User: The target is the RRM domain of eukaryotic translation initiation factor 3 subunit B from Aspergillus niger.

Target sequence: TFVVIDGLPVVPEESRQKLIKFLLRKLNTVGHTSEDAVFMPLNDKNMSEGFAFVEYETPEQAIAAVKQLHGVPLDKKHTLAVNKLMD

Starting nanobody, numbered sequentially: QVQLVESGGGLVQAGGSLRLSCAASGFTIDSPLVAWYRQAPGKEREWVAAILTANGITKYADSVKGRFTISRDNAKNTVYLQMNSLKPEDTAVYYCYVRRGRQYWGQGTQVTVSA

Structure prediction before any mutation:
Amino acid sequence: TFVVIDGLPVVPEESRQKLIKFLLRKLNTVGHTSEDAVFMPLNDKNMSEGFAFVEYETPEQAIAAVKQLHGVPLDKKHTLAVNKLMD
Amino acid sequence: QVQLVESGGGLVQAGGSLRLSCAASGFTIDSPLVAWYRQAPGKEREWVAAILTANGITKYADSVKGRFTISRDNAKNTVYLQMNSLKPEDTAVYYCYVRRGRQYWGQGTQVTVSA
């Protein structure tokens, strides 16, 4: 089960891994996931796009992630927007 | 056993439209992440669009936003990429990508946009 996380900083490739690790500290408070479960693609300018998809093992973990992490600050400039719902 | 077959590529003039299809077999596309990537000659493969097939959430690279639309038809086990207002810089081999625990790639379909 995937959730979408918006509100992430736009980072170059060399910073992407650091951002994923930082994000995982927040994500692991509601369920166990790993770097392999994070889809954060790079665009044609080799920059992230300010979002990630994260795969949780169960729907319950995904629901908990939406409920507990939406609106939680990532840093001073960025606040997580976690969504399982349709557009 | 798992196969992804892209279709719908071809030659089109700038400003034109094409619709790519990614038909899946060996598994159902009702829960995975599906994405389109493209690779132009001499360049690295780049992400174009993604859809969460369970709920229809979509994301697009800035270079295609407003021109391309990713969609799904779970009954047909197929994901589409509608490409409008095509430009010569959209010329590339387009690959279907599926993530469902493991990663799967199609073999690609050529899109050529002439001036």

Model: All structures and effects here are computed, not measured, with each outcome resting on a structure prediction model's score for the interface.

User: What happens with L52→F and N55→S in the nanobody's CDR2?

Model: This mutant is a poorer predicted binder than the start. L52 originally packs against target F2 and F53, while N55 grazes target K84, L85 and M86. The mutant cannot be placed reliably, so the cause is unclear.

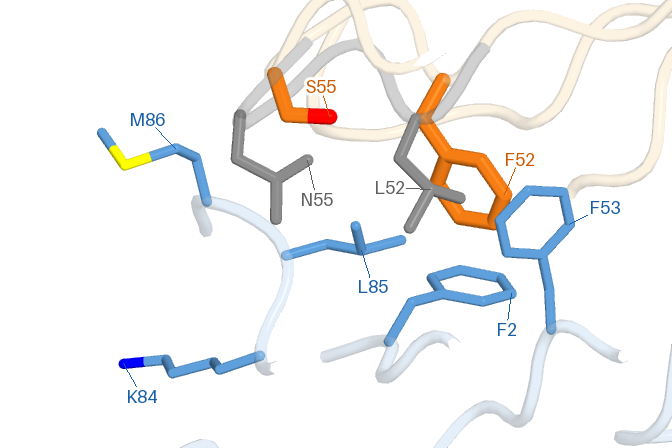
L52→F and N55→S near target F2, F53 and L85, with old side chains gray, new ones orange and target residues blue. Dashes in these pictures mark polar contacts in a single prediction; some don't hold up in repeat predictions, and the text doesn't count them.

User: And I57→Y in CDR2 with G101→F in CDR3?

Model: The pair is favored by the calculation and becomes the running best. I57 packs only on target L85, whereas tyrosine also reaches V4 and F53 on the target's strands. F101 rests against target E55, which glycine hardly meets. Both rings plausibly cover more surface, though their contributions cannot be separated.

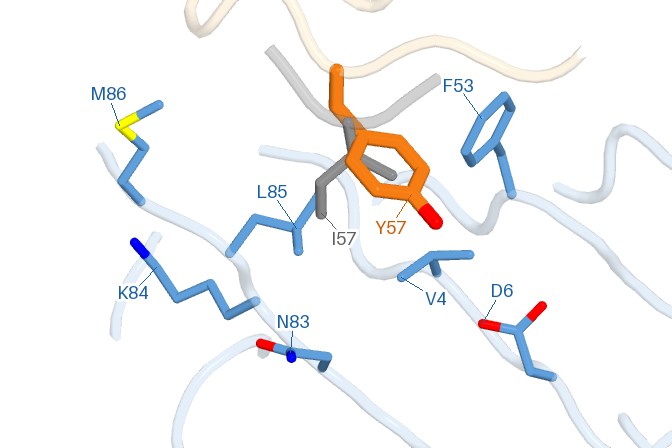
I57→Y beside target V4, F53 and L85.

User: What about L33→A in CDR1, with K59→S in CDR2 and F101→S?

Model: The mutant is far inferior by the score and has no dependable pose. In the running best, L33 lies against target F2, F39 and F53, and K59 forms a salt bridge with target D6 while packing on F51 and F53. Shortening both, along with F101, probably strips away too much contact.

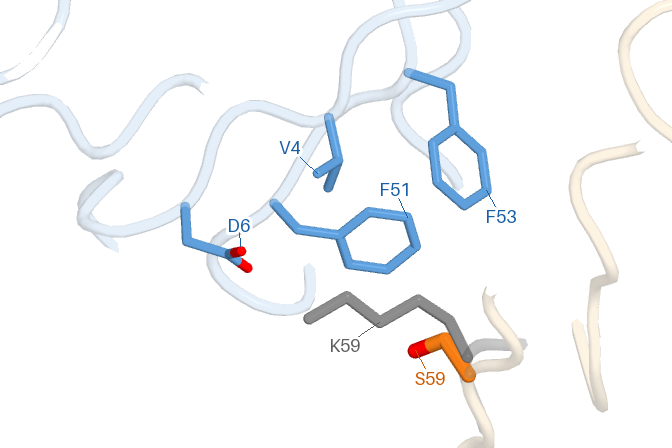
K59→S laid onto the earlier pose, near target D6, F51 and F53.

User: How do Y57→A and K59→L fare?

Model: They are computed to be strongly unfavorable, leaving the binding geometry uncertain. Alanine lacks the ring that spans target V4, F53 and L85, and leucine cannot pair with target D6. Either loss could matter.

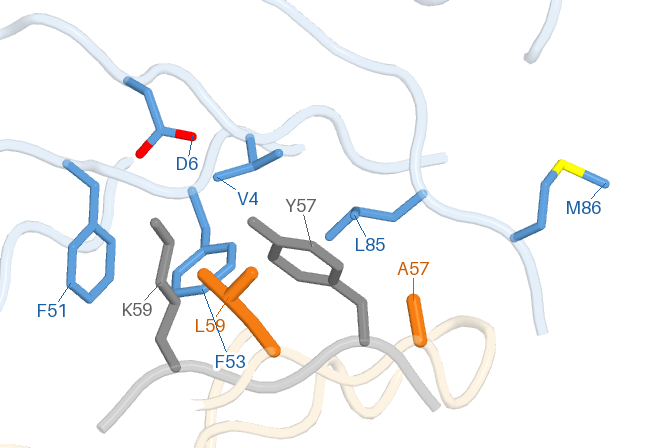
Y57→A and K59→L near target V4, D6, F53 and L85.

User: What about K59→F with F101→H?

Model: This is a much poorer predicted binder, with no trustworthy pose. Phenylalanine might seem suited to target F51 and F53, but it gives up the charge that complements D6. Histidine also changes the ring facing target E55, so the cause is not isolated.

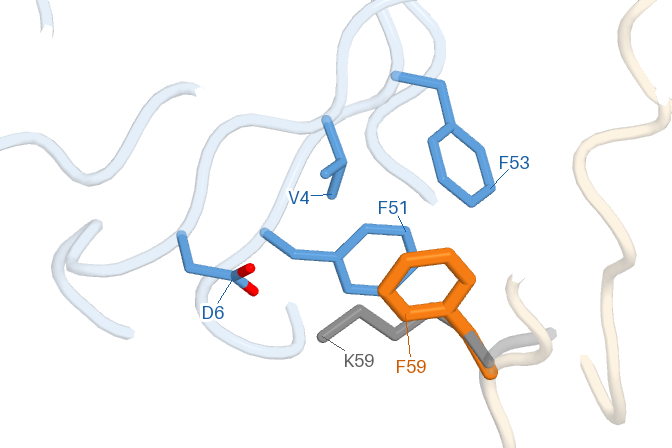
K59→F laid onto the earlier pose, near target D6, F51 and F53.

User: What does R99→F in CDR3 do alone?

Model: The score is essentially unchanged, and the running best keeps R99. Arginine hydrogen-bonds to the backbone of target D36, while phenylalanine instead packs on target F2, A37, V38 and F39. The polar and hydrophobic contacts appear to be an even trade.

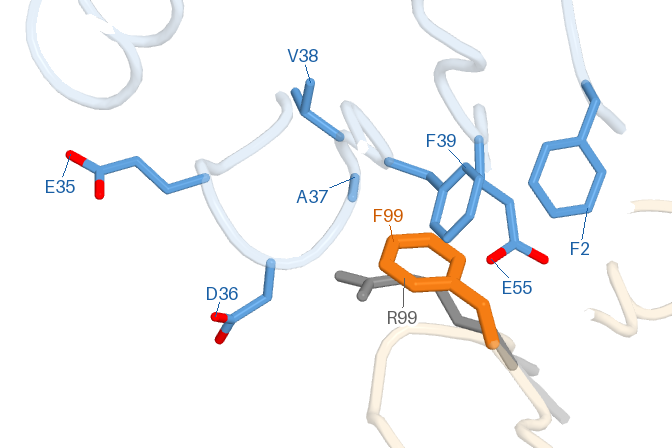
R99→F near target F2, D36, A37, V38 and F39.

User: And L33→I, K59→L and F101→K together?

Model: The calculation strongly disfavors them and finds no reliable placement. Isoleucine stays hydrophobic, but the ring against target E55 and the charge opposite target D6 both go. Every mutant replacing K59 so far drops sharply, which suggests the lysine matters, although it never changes alone.

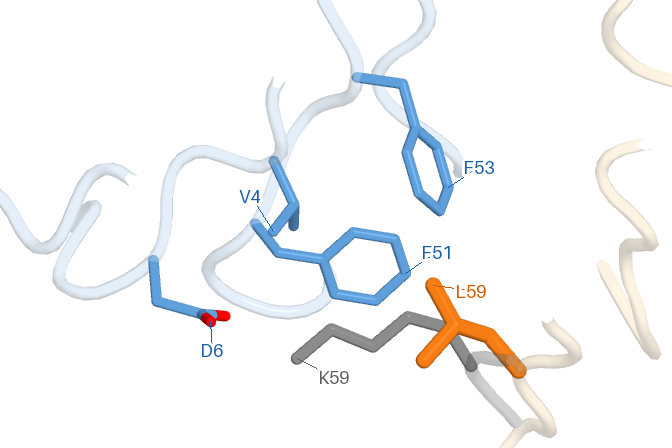
K59→L near target D6, F51 and F53.

User: How about P32→S in CDR1 with L52→Y?

Model: This mutant is superior by the score and becomes the running best. Y52 keeps leucine's contact with target F2, trades F53 for L85, and hydrogen-bonds to target D87. Phenylalanine, tried here earlier, has no hydroxyl for such a bond. P32 only brushes target F2 and serine makes no lasting contact, so any effect there may be indirect. Binder A35 and Y37 also settle against target F39.

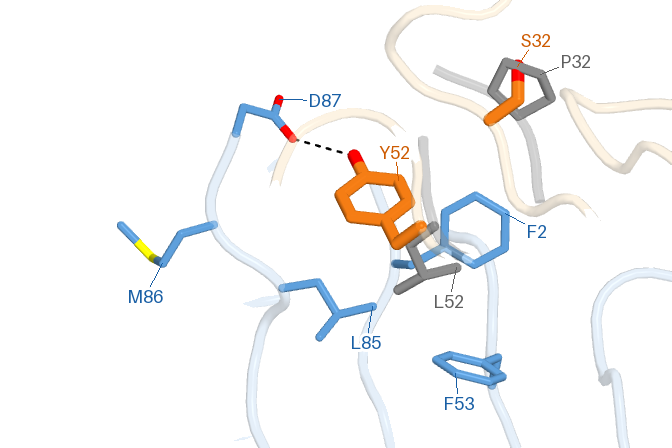
L52→Y and P32→S near target F2, F53, L85 and D87.

User: What do A50→G and N55→D do in CDR2?

Model: They make a poorer predicted binder. Glycine loses alanine's light contact with target F39 and F53, and binder A35 also leaves F39. D55 retains asparagine's packing and hydrogen bond to the backbone of target M86, but its charge may be unwelcome near target D87.

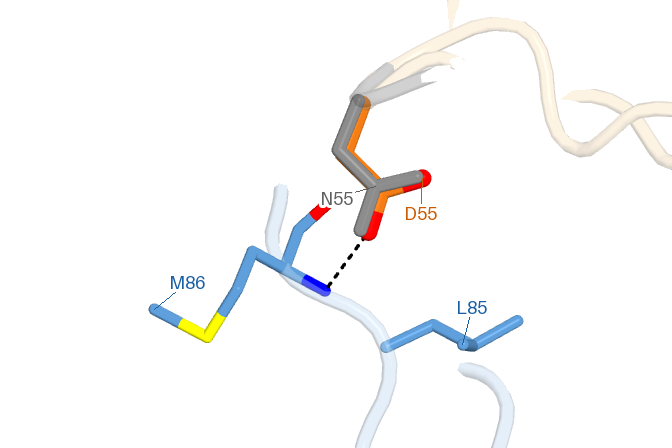
N55→D beside target L85 and M86.

User: And A54→G, also in CDR2?

Model: It is computed to be favorable and joins the running best. Alanine presses on target D87, whereas glycine only skims it. Binder S31 now hydrogen-bonds to D87, and Y52 packs against it. Removing the methyl group seems to make room for better partners.

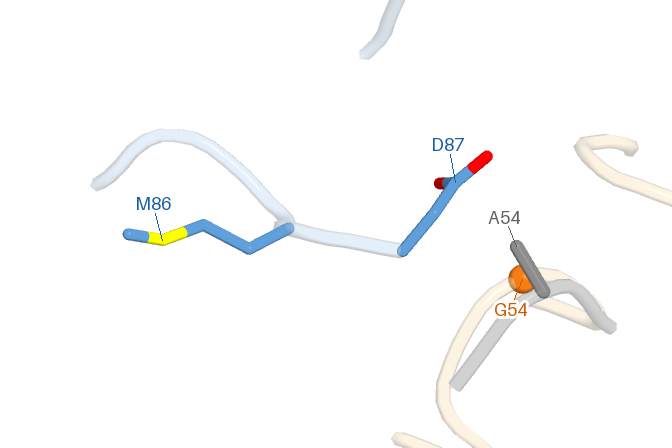
A54→G beside target M86 and D87.

User: What about L33→I with the CDR3 replacements Y97→Q and R99→F?

Model: The result is a better predicted binder, and all three are carried forward. I33 keeps leucine's contacts with target F2, F39 and F53, while Q97 largely gives up tyrosine's packing on F39. In this background R99 has salt bridges to target D36 and E55, which F99 exchanges for broader packing across F2, A37, V38 and F39. Binder A50 also packs on target F39. Since R99→F was neutral alone in an earlier background, the gain may depend on the combination.

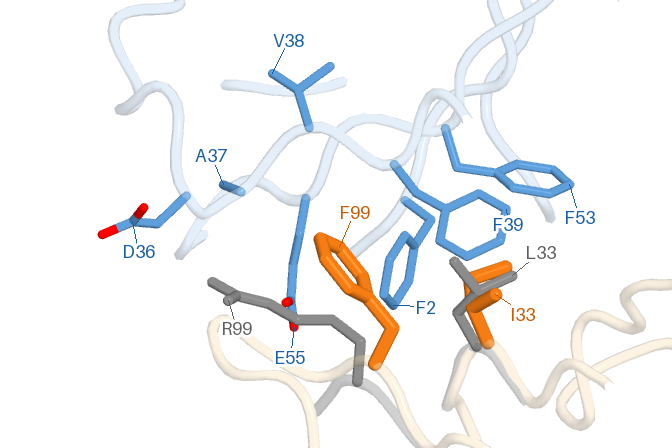
R99→F and L33→I near target F2, A37, V38, F39 and F53.

User: How do Y57→D and F99→W compare?

Model: They are strongly disfavored by the calculation. Aspartate loses target V4 and F53 and scarcely reaches L85, and a charge is a poor match for that hydrophobic patch. W99 still covers target A37, V38 and F39 but exchanges F2 for D36, which may add to the cost.

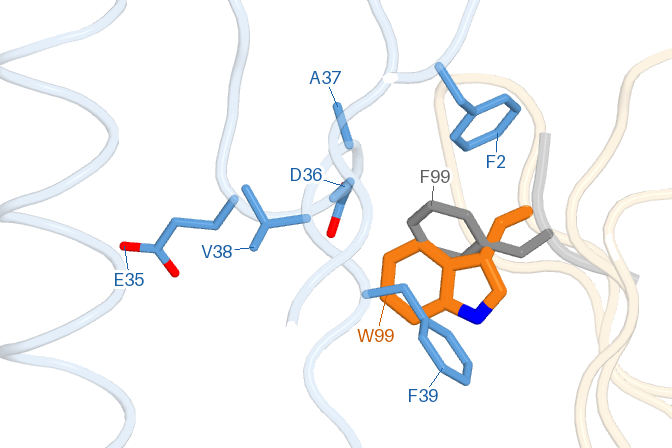
F99→W near target F2, D36, A37, V38 and F39.

User: What happens with Y52→F, G54→L and F101→Y?

Model: This mutant is far inferior by the score. F52 keeps target F2 and L85 but cannot hydrogen-bond to D87. L54 occupies the space beside that aspartate, and binder S31 loses its bond to it too. F101 in the running best lies along target A37, E55, Y56 and E57, whereas Y101 holds no stable contact. Any of these could contribute.

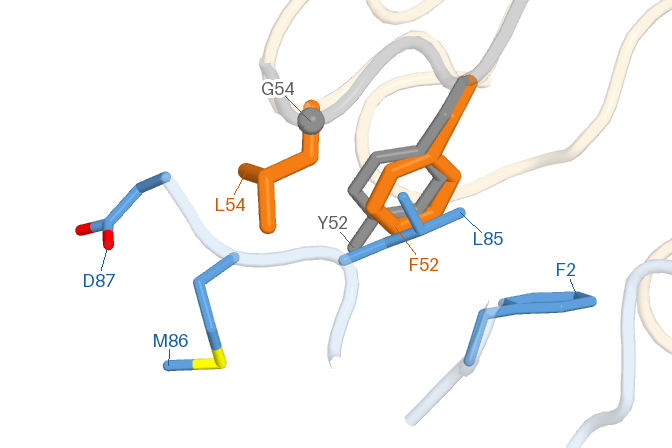
Y52→F and G54→L near target F2, L85 and D87.

User: And Y57→I with F101→G?

Model: Restoring these starting residues gives a much poorer predicted binder. I57 loses target V4 and F53 and only grazes L85. G101 preserves the backbone hydrogen bond to target E55 but none of the ring's packing, suggesting that side-chain coverage is what makes this pair valuable.

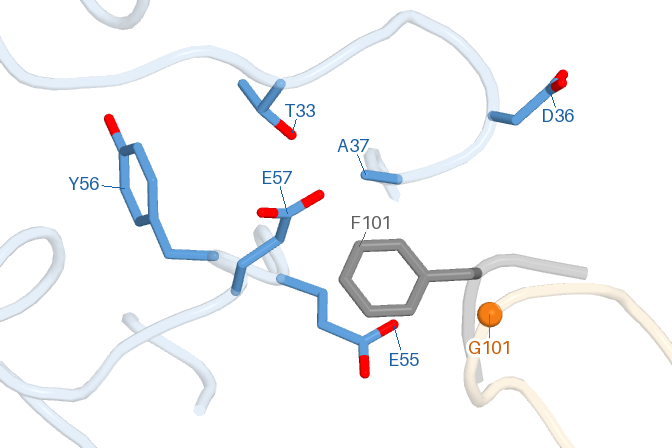
F101→G near target A37, E55, Y56 and E57.

User: What about S31→T and S32→F in CDR1?

Model: They are computed to be unfavorable. Threonine fails to keep serine's hydrogen bond to target D87, and binder Y52 stops packing on that residue. F32 reaches target F2 no better than serine, so its bulk seems to offer little in return.

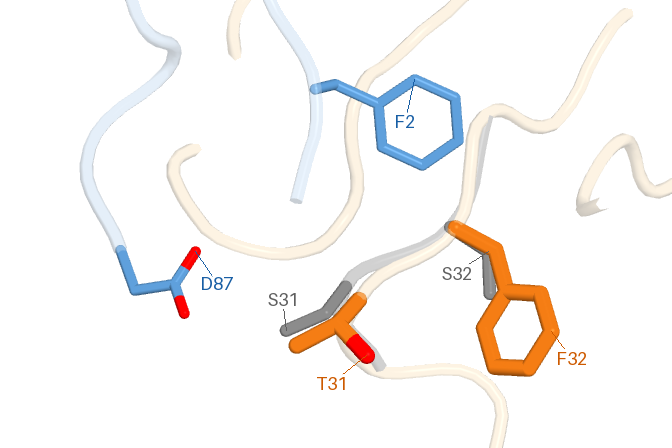
S31→T and S32→F near target F2 and D87.

User: How do S32→E and I33→P fare?

Model: The calculation disfavors them heavily. Like serine, E32 merely brushes target F2. Proline retains isoleucine's contacts with target F2 and F53 but loses F39. Farther away, binder Y52 stops packing on target D87 and F101 leaves target E55, so the replacements may shift how the loops sit.

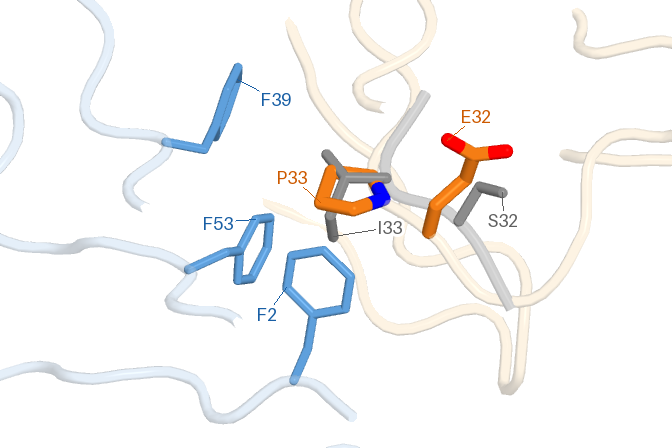
I33→P and S32→E near target F2, F39 and F53.

User: And G54→L with Y57→F?

Model: This is a far poorer predicted binder. L54 packs against target D87, and binder S31 and Y52 both lose their hydrogen bonds to it, consistent with crowding. F57 keeps target F53 and L85 but no longer reaches V4, which may also cost something.

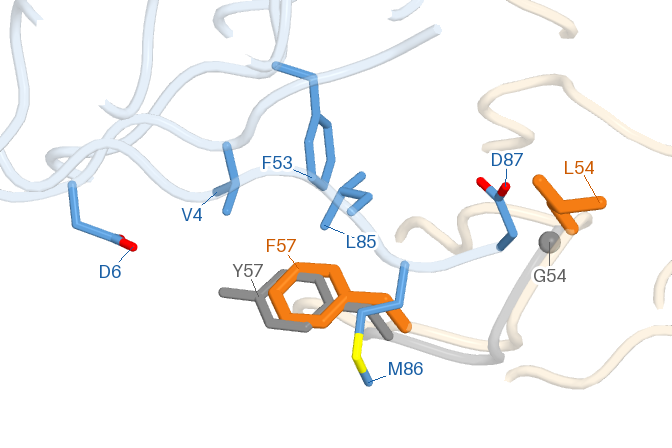
Y57→F and G54→L near target V4, F53, L85 and D87.

User: Which design is best overall?

Model: It is the one carrying P32→S, L33→I, L52→Y, A54→G, I57→Y, Y97→Q, R99→F and G101→F. It is far superior to the start by the score, with a confidently predicted interface.

Final sequence: QVQLVESGGGLVQAGGSLRLSCAASGFTIDSSIVAWYRQAPGKEREWVAAIYTGNGYTKYADSVKGRFTISRDNAKNTVYLQMNSLKPEDTAVYYCQVFRFRQYWGQGTQVTVSA

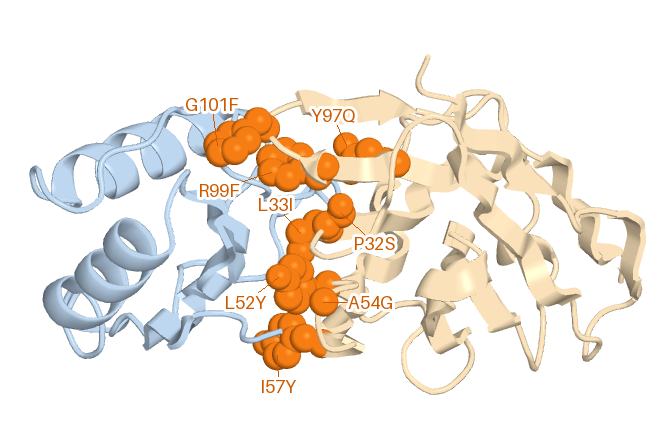
The final complex, with the target pale blue, the binder pale orange and side chains that differ from the start as orange spheres.

User: What does this target want from a binder?

Model: The predictions favor hydrophobic coverage of its exposed nonpolar face, with polar partners for the surrounding acidic residues. Binder I33 and F99 cover target F2 and F39, Y57 spans target V4, F53 and L85, and F101 lies along target E55 to E57. Binder K59 supplies both a positive charge for target D6 and packing on F51 and F53, while framework W47 rests on target P41 and F51.

At target D87, the predictions favor hydrogen bonds from binder S31 and Y52, with glycine at 54 leaving room. They disfavor mutants that put bulk at binder position 54, replace K59, shrink the rings at 57 and 101, or introduce aspartate at 55 or 57 or proline at 33. Most of these replacements come in combinations, so their individual effects remain inferences.